Substitutions in a minibinder against a streptococcal NUDIX hydrolase

The target is a NUDIX hydrolase from Streptococcus. Its binder-facing site consists of beta strands bearing hydrophobic side chains, bordered by helices and loops rich in glutamate.

Target sequence: MRAGILIYHPKLKSILTVYRYKNGQHYYVLPGGQIEESESPIEAAIREIKEEVQLIFKPEYLKPAFTYDSDDNQHIYFWTSYTGLENLTIGGEEKERSHSQNLYEARWISLSDFPHLPFRPKDLQIRILSFFTRFENR

The starting design is a helical minibinder of 83 residues: MTKEEMIIIILSYAPQSAKEAKKYLKEVAKEFGISEEEYELVEKVIDEMEGKVSLKIYKALKKGKEEGKFFEALKEVLEELKQ

All structures and binding outcomes here come from prediction, and none has been measured. Each round alters the working design, the best so far, and is compared with it. Only substitutions that improve on it are carried forward.

Round 1. After p.Tyr13Met, the binder is predicted to hold the target about as tightly as the working design does. In binder helix 1, Tyr13 rests against target Ile42, Pro64 and Phe78 and hydrogen-bonds to the backbone of target Leu62. Methionine retains only Pro64, while nearby binder contacts shift, so the ring and its hydrogen bond appear dispensable.

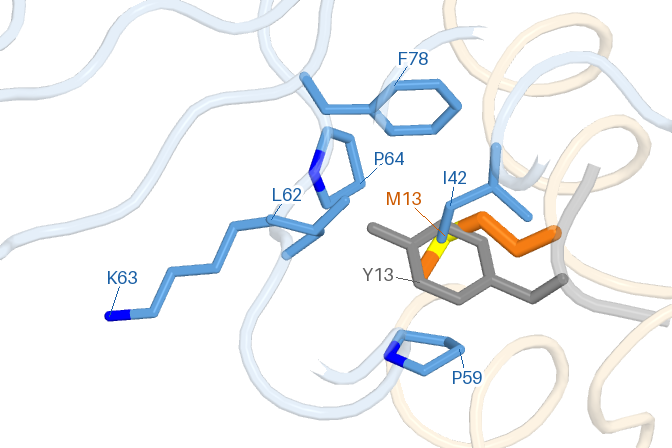
Close-up of p.Tyr13Met, with the old side chain gray, the new one orange, and target residues including Ile42, Pro64 and Phe78 blue. In every panel, a dashed line is a polar contact in that particular model; the text follows the consensus of the predictions, so the two can differ.

Round 2. The modelled grip of the p.Tyr58Gln variant loosens. Tyr58, in binder helix 4, lies against target Met1 and Pro41. Glutamine cannot be placed reliably, but a smaller, polar side chain plausibly covers these nonpolar residues less well.

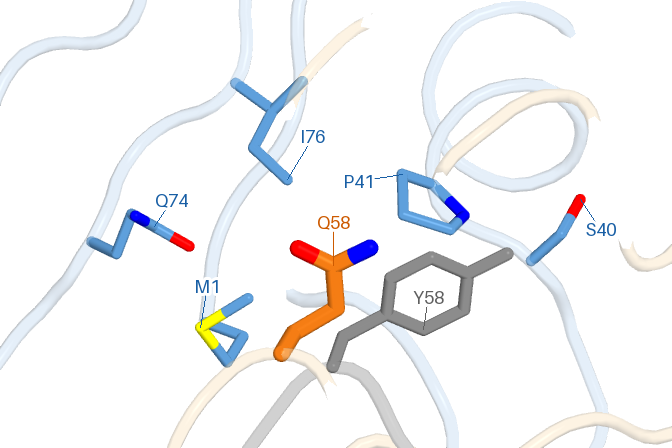
Binder p.Tyr58Gln with target Met1, Pro41 and Ile76.

Round 3. With p.Tyr13Leu + p.Tyr58Phe, predicted affinity worsens. The binder's tyrosines normally reach target Ile42, Pro64 and Phe78 from position 13, and Met1 and Pro41 from position 58. Both replacements remain hydrophobic but lack a hydroxyl. Their contacts are uncertain, and neither can be blamed alone.

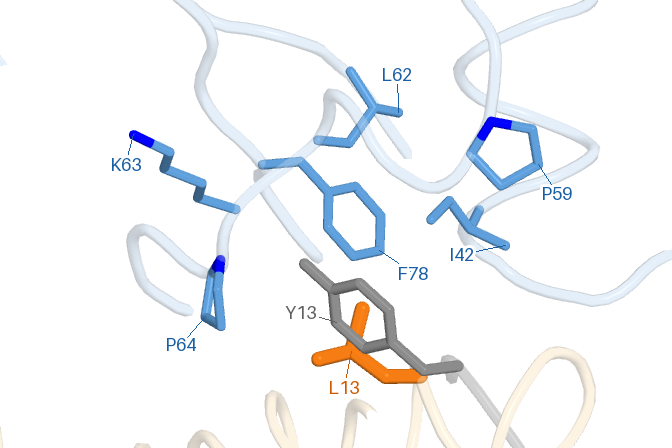
Binder p.Tyr13Leu with target Ile42, Pro64 and Phe78.

Round 4. Against the working design, p.Ser12Glu likely loses heavily on predicted binding. Ser12, in binder helix 1, nestles against target Pro41 and Phe78. No dependable arrangement emerges for glutamate, which may be both too long and too costly to strip of water beside these rings.

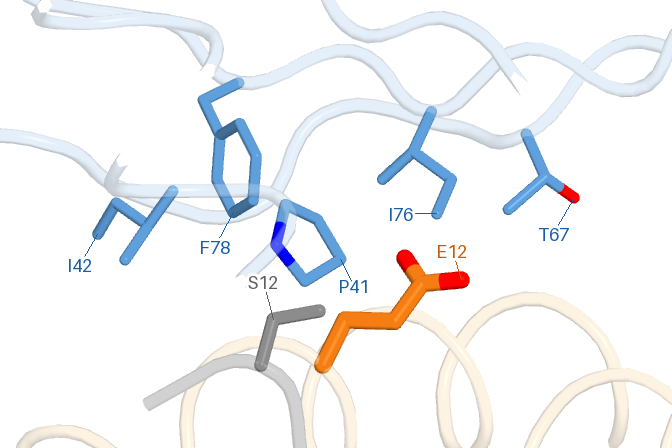
Binder p.Ser12Glu with target Pro41, Ile76 and Phe78.

Round 5. The substitution p.Ile9Lys is expected to leave the binder holding the target far less tightly. Ile9, in binder helix 1, covers target Pro64, Phe66 and Thr67. Lysine's position is unresolved, but burying a charge on this largely nonpolar strand would probably be unfavorable.

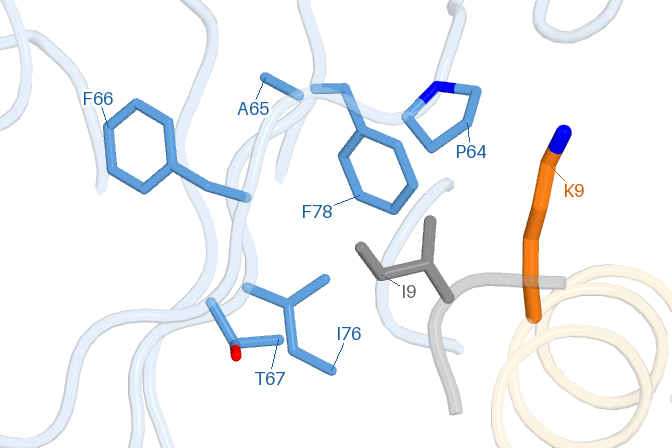
Binder p.Ile9Lys with target Pro64, Phe66 and Thr67.

Round 6. I'd call p.Leu55Tyr a loser for predicted binding. Leu55, in binder helix 4, touches Ile35 in a target loop. The modelling does not settle where tyrosine goes; its larger, rigid ring may fit this spot poorly.

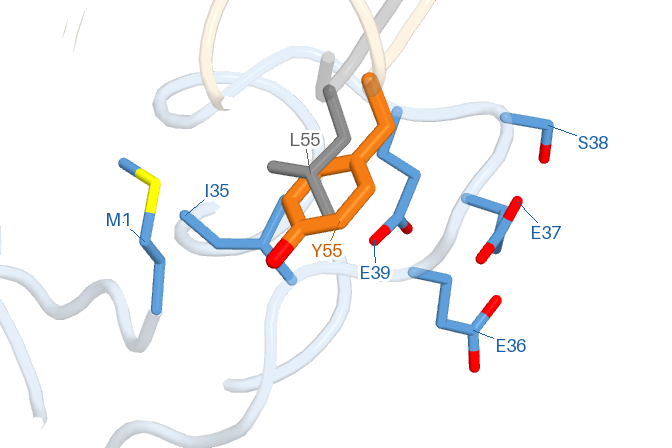
Binder p.Leu55Tyr with target Met1 and Ile35 through Glu39.

Round 7. After p.Glu5Arg + p.Tyr58Arg, the binder is predicted to hold on far more loosely than the working design. Glu5, in binder helix 1, hydrogen-bonds to target Thr67 but sits near the like charge of target Asp69. Arginine might relieve that repulsion, whereas at binder position 58 it would bring charge to target Met1 and Pro41. Neither arginine is placed with confidence, and their effects cannot be separated.

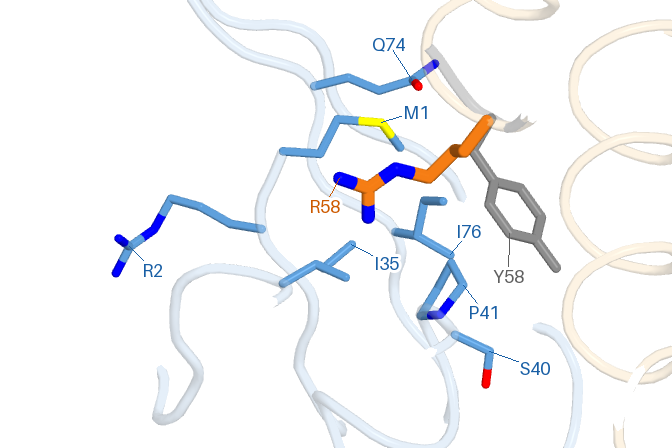
Binder p.Tyr58Arg, laid onto the earlier design's pose, with target Met1, Pro41 and Ile76.

Round 8. The computed grip of the p.Ser12Leu variant loosens. Leucine should suit the chemistry of target Pro41 and Phe78, which serine touches, yet it finds no reliable placement. Since glutamate also does poorly here, limited space is a reasonable inference.

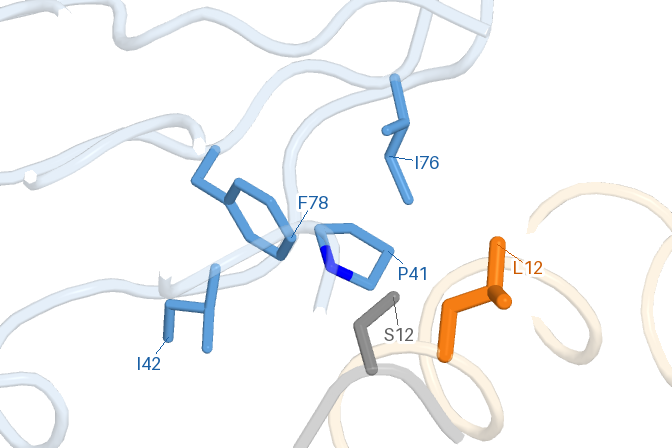
Binder p.Ser12Leu with target Pro41, Ile42 and Phe78.

Round 9. With p.Lys62Leu, predicted affinity is maintained. Lys62, in binder helix 4, leans on target Gln74, and leucine reaches target Met1 and Thr67 as well. The contacts do not explain why this wider coverage brings no gain.

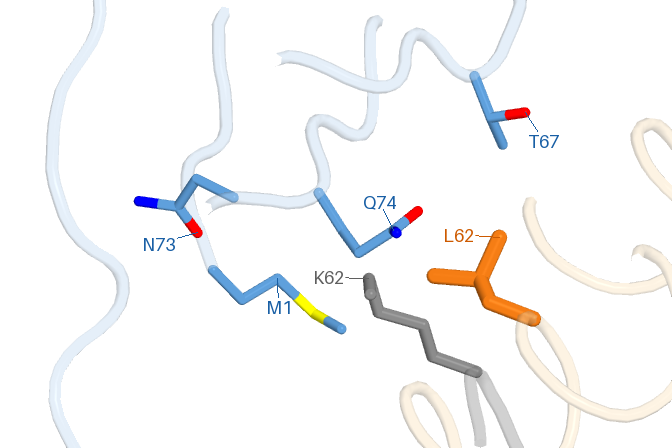
Binder p.Lys62Leu with target Met1, Thr67 and Gln74.

Round 10. Against the working design, p.Ile8Val + p.Tyr13Val likely ties on modelled binding. In binder helix 1, Ile8 only grazes target Gln74 and Ile76, whereas Val8 meets target Thr67. Binder Val13 keeps just Pro64 among tyrosine's target partners. Meanwhile, binder Ile9 and Ser12 gain target Ile76, Ser12 loses target Phe78, and binder Tyr58 gains a backbone hydrogen bond with target Gln74. These changes may offset one another.

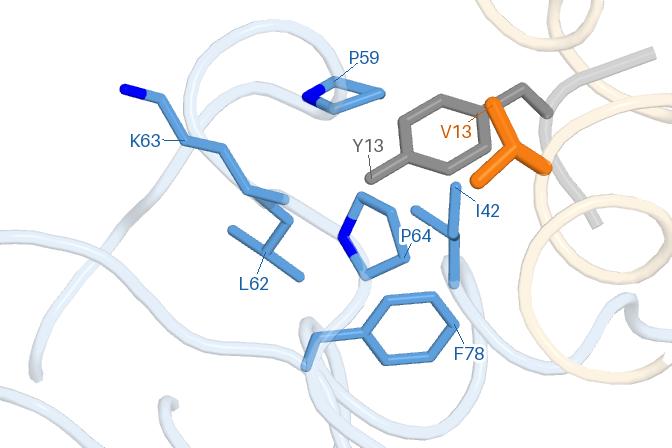
Binder p.Tyr13Val with target Ile42, Pro64 and Phe78.

Round 11. The substitution p.Glu20Leu is expected to leave the binder holding the target far more tightly. Glu20, in binder helix 2, merely brushes target Glu60. Leucine settles against target Pro59 and Glu60, and binder Tyr24 gains target Lys63. The benefit probably combines added nonpolar contact with removal of a negative charge beside another. This variant becomes the working design.

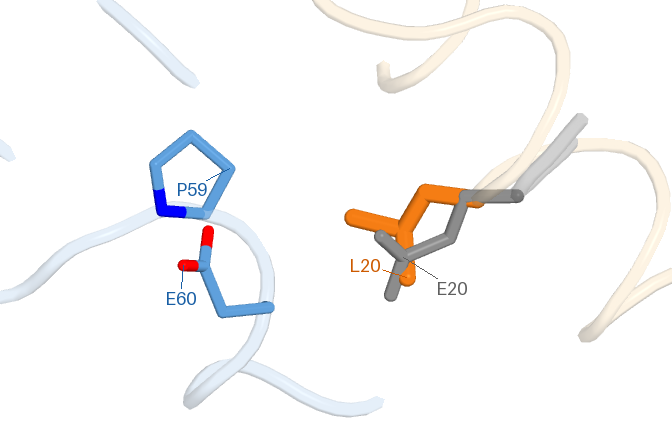
Binder p.Glu20Leu with target Pro59 and Glu60.

Round 12. I'd call p.Tyr13Arg a heavy loser for predicted binding. Tyrosine's contacts with target Ile42, Pro64 and Phe78 give way to an uncertain arrangement. Because methionine and, in combination, valine are tolerated, charge on a hydrophobic patch is a likelier cause than loss of the ring.

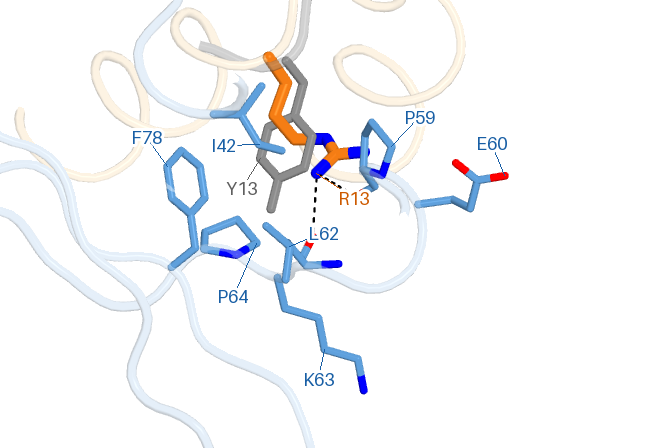
Binder p.Tyr13Arg with target Ile42, Pro64 and Phe78.

Round 13. After p.Ile9Thr, the modelled binder holds on far more loosely than the working design. Binder Ile9 now spans target Pro64, Phe66, Thr67 and Phe78, while threonine retains only Pro64 and Phe78. New contacts from binder Ile8, Ile10 and Tyr13 do not compensate. Together with the lysine result, this suggests that position 9 needs hydrophobic bulk.

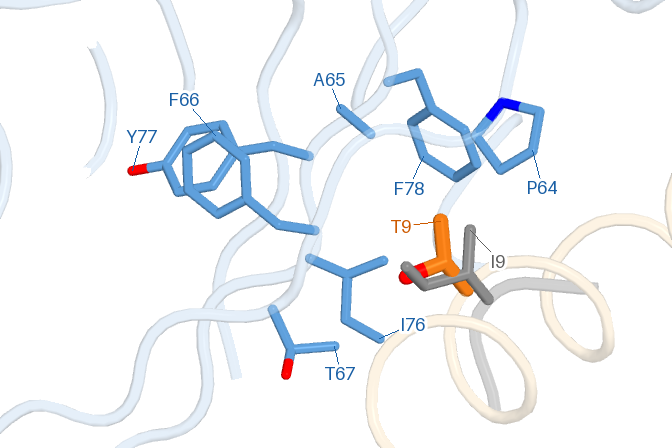
Binder p.Ile9Thr with target Pro64, Phe66, Thr67 and Phe78.

Round 14. The predicted grip of the p.Ser12Trp variant loosens sharply. Serine fits against target Pro41 and Phe78, but tryptophan has no trustworthy placement. Charged, aliphatic and aromatic replacements all exceed serine in size and all fare worse, which points to crowding.

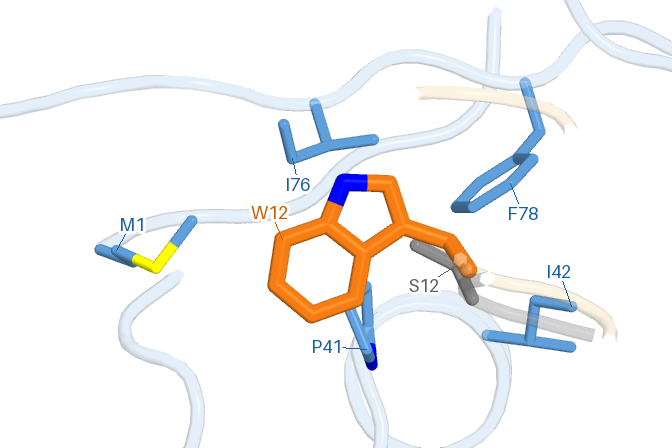
Binder p.Ser12Trp with target Pro41, Ile76 and Phe78.

Round 15. With p.Val28Tyr, computed affinity improves. Val28, in binder helix 2, makes no lasting contact with the target, whereas the longer tyrosine reaches target Pro64. Aromatic rings pack well against proline, which may explain the gain. Tyr28 joins the working design.

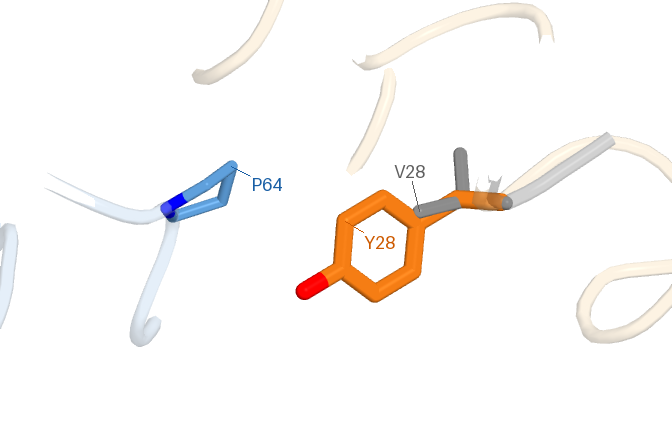
Binder p.Val28Tyr with target Pro64.

Round 16. Against the working design, p.Pro15Asn + p.Lys62Tyr likely ties on predicted binding. In binder helix 1, Asn15 touches target Ser40 as proline does. Binder Lys62 now contacts target Asp69 and Gln74, and tyrosine keeps only Gln74. Binder Ser12 also loses target Phe78, and binder Lys59 loses target Met1, with no evident cost.

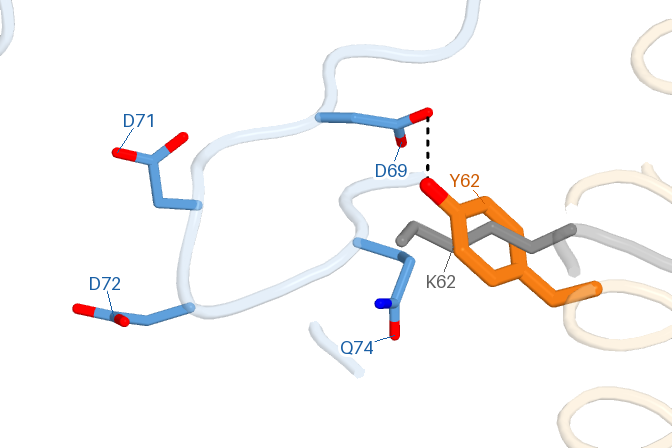
Binder p.Lys62Tyr with target Asp69 and Gln74.

Round 17. The pair p.Lys62Phe + p.Lys65Ile is expected to leave the binder holding the target more tightly. In binder helix 4, Phe62 gives up target Asp69, keeps Gln74 and adds Met1, Thr67 and Ile76. Binder Ile65 forfeits lysine's salt bridge to target Asp69 and has no consistent partner. Broader nonpolar packing may outweigh that loss, but leucine and tyrosine at position 62 bring only ties, and neither substitution can take sole credit. Both enter the working design.

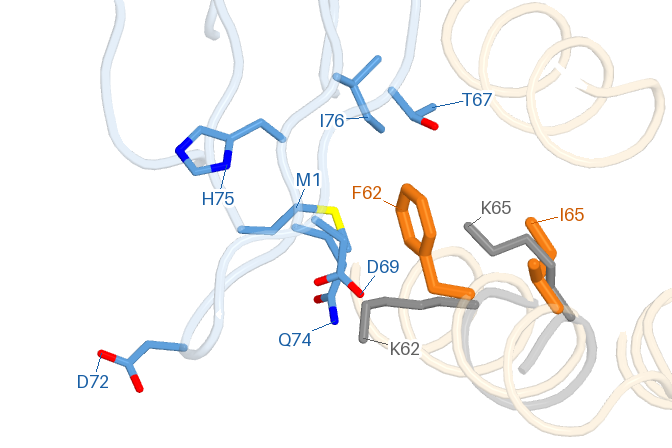
Binder p.Lys62Phe + p.Lys65Ile with target Met1, Thr67, Asp69, Gln74 and Ile76.

Round 18. I'd call p.Glu31Gln neutral for predicted binding. Glu31, in binder helix 2, forms a salt bridge with target Arg138. Glutamine makes no stable contact, while binder Leu55 gains target Met1. A bridge to the target's last residue may be too mobile to contribute much. The working design keeps Glu31.

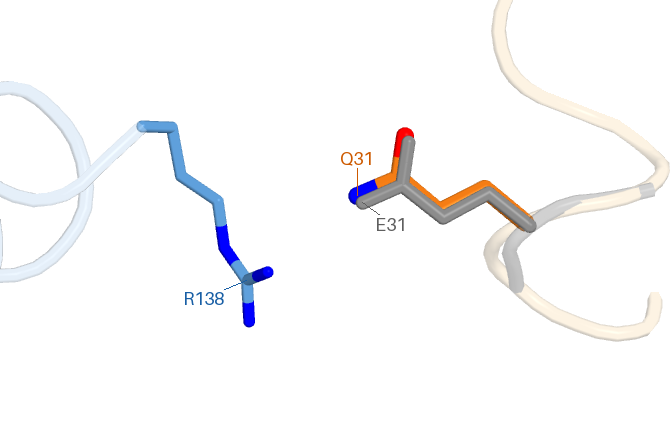
Binder p.Glu31Gln with target Arg138.

The best design overall carries p.Glu20Leu + p.Val28Tyr + p.Lys62Phe + p.Lys65Ile. It is predicted to bind far better than the start, with a confidently modelled interface.

Final sequence: MTKEEMIIIILSYAPQSAKLAKKYLKEYAKEFGISEEEYELVEKVIDEMEGKVSLKIYKALFKGIEEGKFFEALKEVLEELKQ

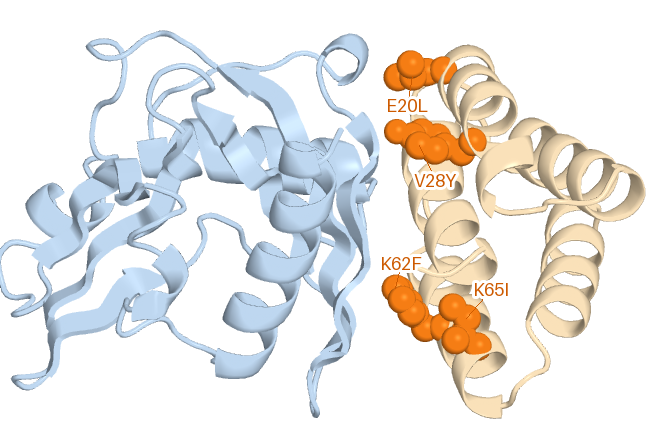
The final complex, with the target pale blue, the binder pale orange, and side chains that differ from the start as orange spheres.

The predictions favor a binder that covers the target's nonpolar surface around Pro41, Pro64 and Phe78. In binder helix 1, that means hydrophobic isoleucine at 9, small serine at 12, and an uncharged, largely nonpolar residue at 13. Helix 2 does best with Leu20 beside target Pro59 and Glu60, and Tyr28 on target Pro64. Helix 4 favors Leu55 and Tyr58, with Phe62 and Ile65 supported as a pair. The salt bridges from binder positions 31 and 65 appear dispensable. On the binder, the predictions argue against polar residues at 9 or 58, larger ones at 12, positive charge at 13, glutamate at 20 and a bulky ring at 55.